The target is a malonyl-CoA:ACP transacylase (MAT) domain-containing protein from Lactobacillales.

Target sequence: MKTVYLLNGQGSQYYHMGKSFYKKNLFFRNTLNNLNNKVKELFNISVLENIMDDSKKINTPFEDLTLSNLGIFFIQYGLFKVLEKEGILPDILVGVSFGECSCAIISKKISLEDGLKTIVTQSEFLKNATNSGYLININKDPEQSILKISNAEFAGKFSPGNYLVFIEKFEKAQEIVDYASFVNKTAVILPVKIPFHSRLIDDLNKEYLKIVKQNCIQYSSSEYEIYSSGRLKTDNNFSDQSFWDMIREPINFEEVISILERNSCRYIELGATNTLANSVRDIISDVSTSEVYELMGVFINTQRVIKNLSKE

Starting minibinder: MNEKIKKLFEEKDAIPLPVYYQIFDNLTPEQEEFLKDFEEFLKKADKSKSFLDLLDEFRDKRFD

Computed backbone of the complex, before any changes:
Amino acid sequence: MKTVYLLNGQGSQYYHMGKSFYKKNLFFRNTLNNLNNKVKELFNISVLENIMDDSKKINTPFEDLTLSNLGIFFIQYGLFKVLEKEGILPDILVGVSFGECSCAIISKKISLEDGLKTIVTQSEFLKNATNSGYLININKDPEQSILKISNAEFAGKFSPGNYLVFIEKFEKAQEIVDYASFVNKTAVILPVKIPFHSRLIDDLNKEYLKIVKQNCIQYSSSEYEIYSSGRLKTDNNFSDQSFWDMIREPINFEEVISILERNSCRYIELGATNTLANSVRDIISDVSTSEVYELMGVFINTQRVIKNLSKE
Amino acid sequence: MNEKIKKLFEEKDAIPLPVYYQIFDNLTPEQEEFLKDFEEFLKKADKSKSFLDLLDEFRDKRFD
């Protein structure tokens, strides 16, 4: 059975993410503190202090792209290091959107320093981009009936009934939300200023890639197989272009999991949420012998799950 | 029961916006039992502690 790590991107962040485990696990805390000190030294950015800001509530929209992308990575990297310390290693990394950057760092495809620099420069560039449209996450719609009757365009699919669409006008996005509620489905306009995974960001391509090139990233061989929601298997096909593709290509998470399900897998979501783990549960067949774990969530004691995984 | 505890999580701002609509859909029997036990724990809990600290304390006790 292959071990598969699932790494999410934008949409998985919230203020105080990882705080419980940070307080309880010395090794996780030291790992995150070391990352925080490095980012302060290199970029004068205080990640942990802003994520764990007592003036913020868990449900406060976490919209700062730089702090949120760094925070997502900090949690993913810290959890990876804790699992590694316990003798748990992946065979495969699966990255969704910016989570592919975490895959590149964790697999040593790129250095930690190159990865952090690129997260900072690309997030700062995107923060200044003009909003060109809206992303809407639709749930409980396995027939994609809302897409079919709307002017929205497809941006990706996570699992049956869980997909992403985009549209240029806010009032049209709100009409989709209202209609979904009327037909007892769920649609949420995502709190992001950039309509990732859509043609609406294509004007950003040239300057985005110019900045990636200026980072002078050094690419090495990957220690693990890497799958991307946008490009499928990518461990031998990672370059400056990949940093654009990860935010531009439609999300095909269901397709990645369907490929991996040709064999039984142990899926472990690294991060502060469980949304990819739940998507896997919705994709895999009733007869699948695959196992699915998340490390954090409402029902989860992180230390206990890691202890149980180390016994396997 | 699910609507009552769901409303409590909402009132305490304890559900991250990215996952709000998915947390309470399709609860397993074990997850339903977890929520029932947490509700009982809250009745006896030190109300000076934050909701998130109480959830954290409950998870620690439940998974000893």
């Amino acid at each position: 059975m292959k071990t598969v790590y699932l790494l999410n991107g934008q949409g998985s962040q919230y203020y105080h993410m990882g705080k419980s485990f940070y307080k309880k696990n010395l090794f996780f805390r030291n790992t995150l503190n070391n990352l925080n000190n490095k980012v302060k030294e290199l970029f004068n950015i205080s990640v942990l202090e802003n994520i764990m800001d007592d003036s913020k509530k868990i449900n406060t929209p976490f919209e700062d792209l730089t702090l949120s992308n760094l925070g997502i990575f900090f949690i993913q990297y810290g959890l990876f290091k804790v699992l590694e310390k316990e003798g748990i290693l992946p065979d495969i990394l699966v990255g969704v959107s910016f989570g592919e950057c975490s895959c590149a760092i964790i697999s040593k495809k790129i250095s930690l320093e190159d990865g952090l620099k690129t997260i900072v420069t690309q997030s700062e560039f995107l923060k200044n981009a003009t909003n060109s449209g809206y992303l809407i996450n639709i749930n409980k719609d396995p027939e994609q009936s809302i897409l079919k009757i709307s002017n929205a365009e497809f941006a990706g699919k996570f699992s049956p009934g869980n997909y992403l669409v985009f549209i240029e006008k806010f009032e049209k996005a709100q009409e989709i939300v209202d209609y979904a509620s009327f037909v007892n489905k769920t649609a949420v306009i995502l709190p992001v200023k950039i309509p990732f995974h859509s043609r609406l960001i294509d004007d950003l391509n040239k300057e985005y890639l110019k900045i990636v090139k200026q980072n002078c990233i050094q690419y090495s061989s990957s220690e693990y197989e890497i799958y991307s929601s946008g490009r499928l298997k990518t461990d031998n096909n990672f370059s400056d272009q990949s940093f654009w593709d990860m935010i531009r290509e439609p999300i095909n998470f269901e397709e990645v999991i369907s490929i991996l399900e040709r064999n039984s897998c142990r899926y472990i979501e690294l991060g502060a949420t469980n949304t990819l783990a739940n998507s896997v549960r919705d994709i895999i067949s009733d007869v699948s012998t695959s196992e699915v774990y998340e490390l954090m969530g409402v029902f989860i004691n992180t230390q206990r799950v890691i202890k149980n995984l180390s016994k396997e | 029961m699910n609507e009552k505890i769901k409303k409590l999580f909402e009132e305490k701002d304890a559900i991250p916006l990215p996952v709000y609509y998915q947390i309470f859909d399709n609860l397993t029997p074990e997850q339903e039992e977890f929520l029932k036990d947490f509700e009982e724990f809250l009745k006896k809990a030190d109300k000076s502690k934050s909701f998130l600290d109480l959830l954290d304390e409950f998870r620690d006790k439940r998974f000893d």

All structures and shifts in binding described here are computed predictions, not measurements.

Q: Consider D13G/D56K. Does it raise, lower, or preserve binding?

A: It lowers predicted binding sharply. In the starting binder, loop residue D13 forms a salt bridge with target K57, and D56 in helix 4 forms another with target K24. Neither replacement offers that negative charge, but the mutant has no reliable pose to show which matters. The starting design remains the current lead.

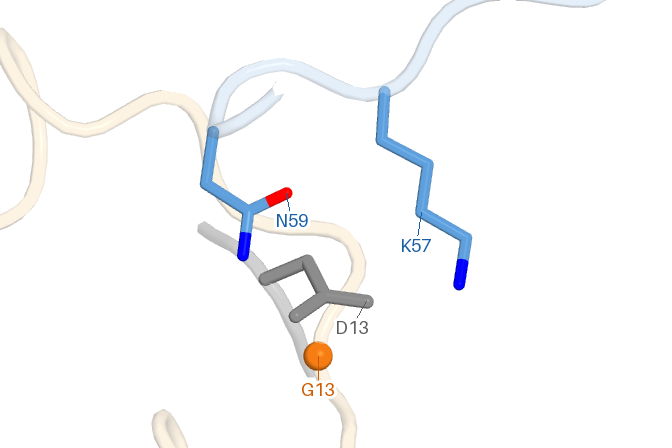
D13G, overlaid on the earlier pose, with the old side chain gray, the new residue orange, and target K57 and N59 blue. In every panel, a dashed line is a polar contact in that particular model; the text goes by what most predictions agree on, which may be fewer bonds.

Q: How does D13G/F63E look for binding?

A: Promising: predicted binding improves, making this the current lead. G13 gives up the salt bridge but makes a backbone-to-backbone hydrogen bond with target N59, perhaps helped by glycine's flexibility. In the binder's tail, F63 rested against target N301 and R304, whereas E63 finds no lasting partner. Either change could supply the gain.

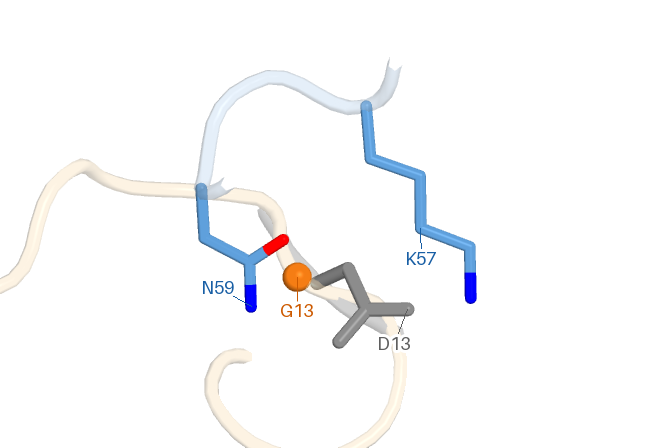
D13G beside target K57 and N59.

Q: Up, down, or flat: binding after D25Y/Q31W?

A: Far down, by prediction. Binder D25 in helix 2 lay against target K140, and Q31 in helix 3 against target F299. Bulky aromatics may not fit there, though the mutant cannot be placed with confidence.

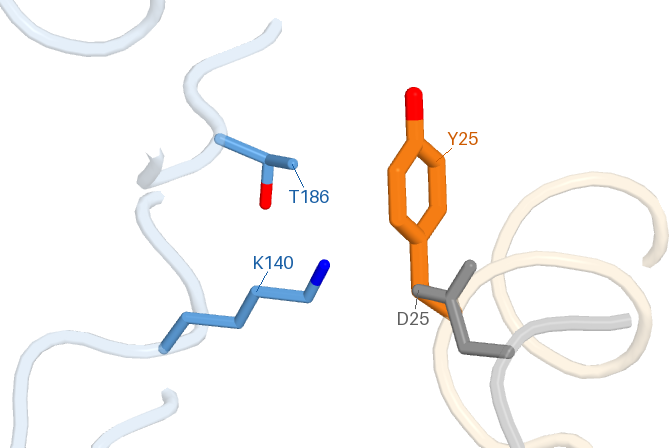
D25Y with target K140 and T186.

Q: What happens to binding when the binder carries L27F/D56E?

A: Predicted binding deteriorates greatly, and no dependable pose emerges. Binder loop residue L27 touched target F299, while D56 bonded to target S20 and K24. Both changes keep the general chemistry but add size, which may disturb the fit.

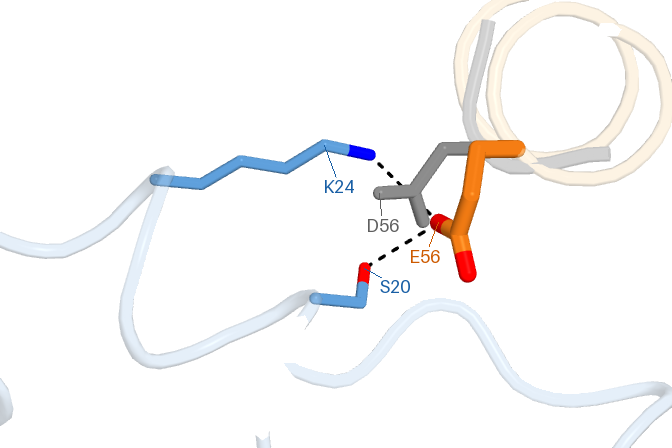
D56E with target S20 and K24.

Q: Should I23V/L52K be avoided?

A: Yes, predicted binding drops. Binder V23 in helix 2 still meets target F299, and K52 in helix 4 still meets target I58, but binder D53 loses its salt bridge to target K23. Valine offers less nonpolar surface, and lysine plausibly suits an isoleucine neighbour less well than leucine does.

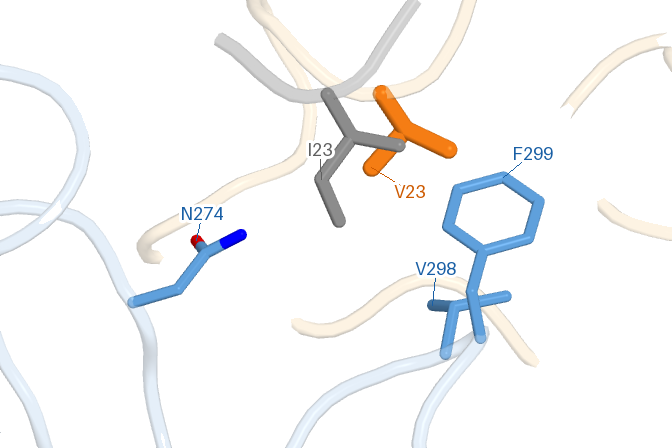
I23V near target N274, V298 and F299.

Q: Does K12R/F34Y do anything to binding at all?

A: Yes, it greatly weakens modelled binding. Position 12 in binder helix 1 loses only a glancing contact with target K57. Y34 in helix 3 stays against target F299, yet binder Q22, I23 and D64 lose their respective contacts with target T275, F299 and R304. The added hydroxyl may unsettle a nonpolar cluster.

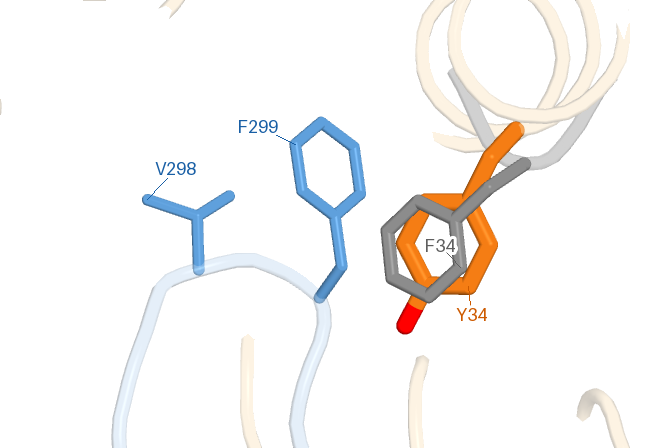
F34Y beside target V298 and F299.

Q: Consider A14L/D60N. Does it raise, lower, or preserve binding?

A: It lowers predicted binding substantially. Binder loop position 14 only grazes target I58 with either side chain. In helix 4, D60N trades a salt bridge with target K24 for hydrogen bonds to target K24 and N301. The lost charge may matter, although A14L could also contribute.

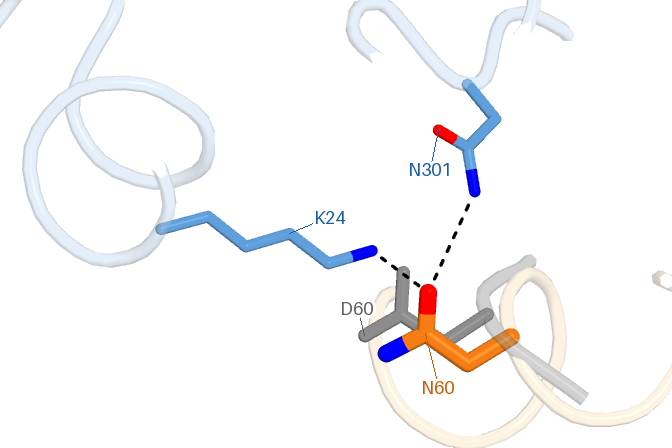
D60N with target K24 and N301.

Q: How does Q22S/F34Y look for binding?

A: Poor; computed binding deteriorates. Binder Q22 in helix 2 reached target T275, and serine appears too short to do so. Y34 keeps its contact with target F299, but binder D64 again loses its salt bridge to target R304, casting suspicion on the shared F34Y.

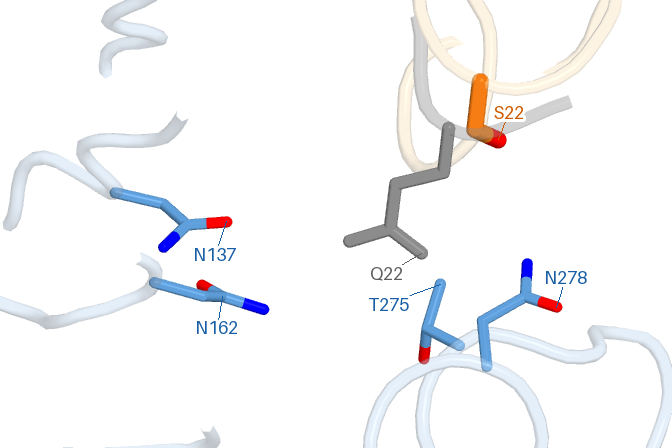
Q22S among target N137, N162, T275 and N278.

Q: Up, down, or flat: binding after V19L/L52K?

A: Down, in the prediction. L19 in binder helix 2 contacts target T273, as valine did. Binder K52 exchanges leucine's packing against target I58 for a place near the like-charged target K19, and binder D53 again loses its salt bridge. Positive charge seems unwelcome at position 52.

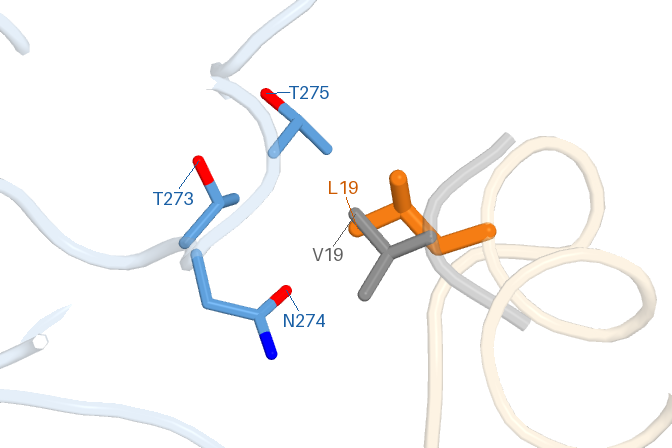
V19L beside target T273, N274 and T275.

Q: What happens to binding when the binder carries Q31S/L35T?

A: Expected binding falls steeply, with no trustworthy pose. Both original residues in binder helix 3 pressed against target F299, and shorter, polar replacements probably cover its ring poorly.

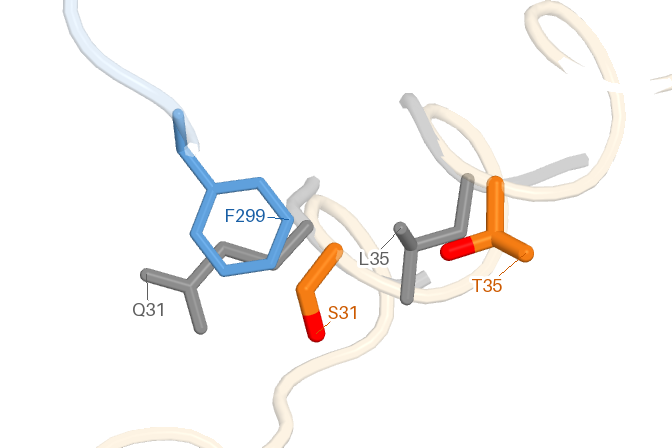
Q31S/L35T with target F299.

Q: Should P16I/L35M be avoided?

A: Yes, predicted binding drops heavily. Binder I16 keeps proline's contacts with target Y14 and I58 and adds target N59, while M35 still meets target F299. However, binder Q22 and D64 lose contacts, and Y21 leaves target V188. Proline's rigidity in the loop, or leucine's branched shape, may help seat the binder.

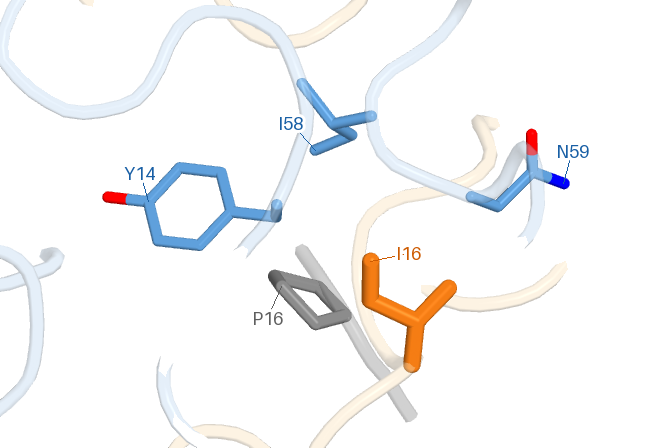
P16I with target Y14, I58 and N59.

Q: Does L52F/D56T do anything to binding at all?

A: Yes, it weakens predicted binding severely. Binder F52 remains against target I58, but T56 merely touches target S20, without aspartate's hydrogen bond or its salt bridge to target K24. Binder D53 also loses its salt bridge, so helix 4 may be less well anchored.

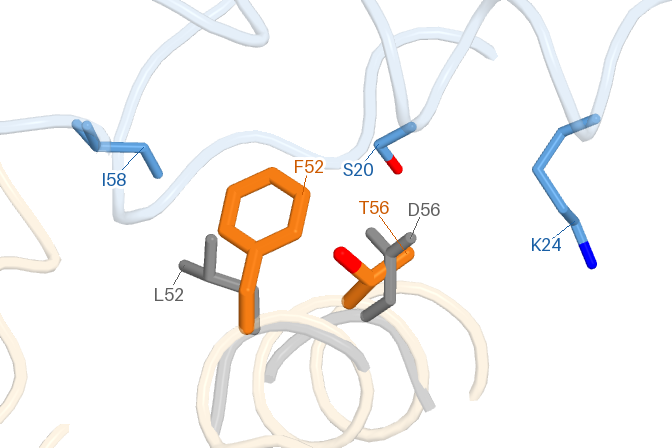
L52F/D56T with target S20, K24 and I58.

Q: Consider I15V/V19L. Does it raise, lower, or preserve binding?

A: It raises predicted binding and becomes the current lead. In the binder loop, I15 leaned on target V298, while V15 only brushes it and target I58 and N59. The longer L19 reaches target T275 as well as T273. Binder P18 gains contact with target P191, and Q22 hydrogen-bonds to target N137, suggesting a better-seated helix 2. In hindsight, L52K looks the likelier culprit in V19L/L52K.

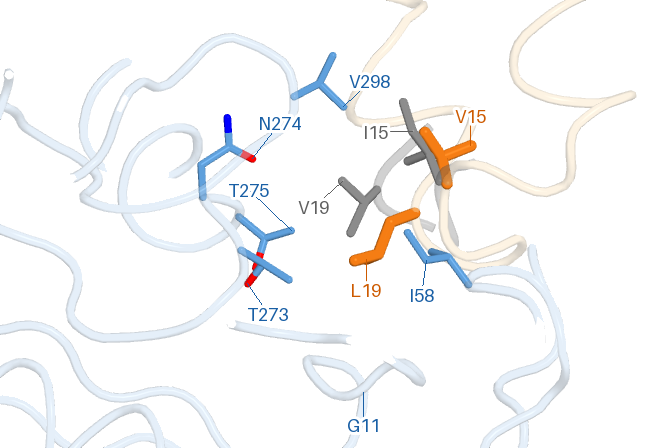
I15V/V19L with target G11, I58, T273, T275 and V298.

Q: How does V15I/Q31A look for binding?

A: Very poor; modelled binding deteriorates sharply. Binder I15 regains its packing against target V298, and A31 still touches target F299. Yet binder Q22 loses its hydrogen bond to target N137, and R59 loses those to target G297 and R304. The local contacts do not explain these losses.

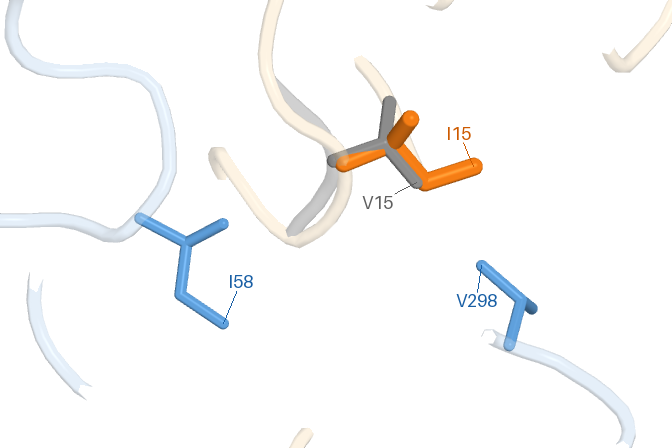
V15I near target I58 and V298.

Q: Up, down, or flat: binding after P18Q/D56R?

A: Up, as computed, giving a new current lead. Q18 in binder helix 2 retains contact with target P191 and adds hydrogen bonds to the backbone of target G11 and Q13, which proline's side chain cannot make. Binder L19, F24 and D25 gain contacts with target S12, F299 and T186, respectively. These gains may outweigh the backbone hydrogen bonds lost at binder G13 and R59. R56 only skims target S20, so D56's hydrogen bond and salt bridge are dispensable here, though arginine itself may not help.

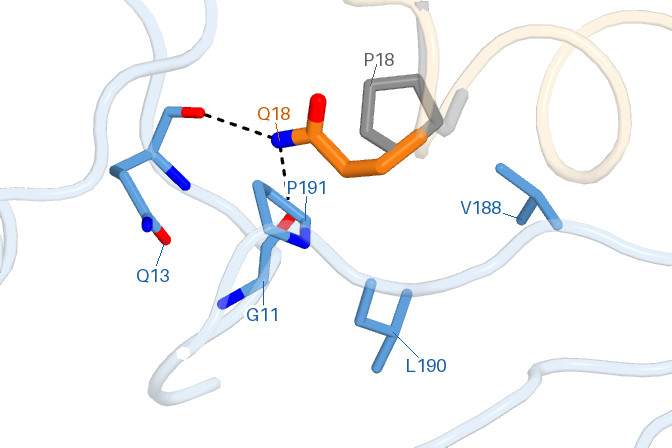
P18Q with target G11, Q13, V188, L190 and P191.

This last mutant is the best overall. It carries D13G/I15V/P18Q/V19L/D56R/F63E and is predicted to bind far better than the starting design.

Final sequence: MNEKIKKLFEEKGAVPLQLYYQIFDNLTPEQEEFLKDFEEFLKKADKSKSFLDLLREFRDKRED

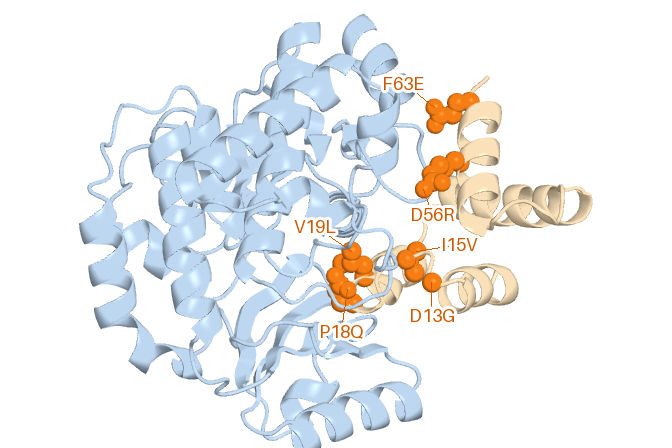
The final complex, with the target pale blue, the binder pale orange, and side chains that differ from the start as orange spheres.

The predictions favor a binder that surrounds target V298 and F299 with mostly nonpolar side chains: F9, I23, F24, L27, Q31, F34 and L35. Binder P16 and L52 cover target I58. Along helix 2, they favor hydrogen-bonding glutamines at 18 and 22, leucine at 19, and aspartate at 25 facing target K140, with glycine at 13 and valine at 15 in the preceding loop. Near the binder's end, R59 bonds to the target backbone, while acidic D60 and D64 pair with target K24 and R304.

Because changes come in pairs, the cautions are inferences. The predictions argue against resizing or adding polarity to the cluster around target F299, and against replacing binder P16, shortening Q22, neutralizing D60 or putting lysine at 52. Binder position 56 has no simple charge rule: lysine, glutamate and threonine appear in poorer mutants, but arginine appears in the best.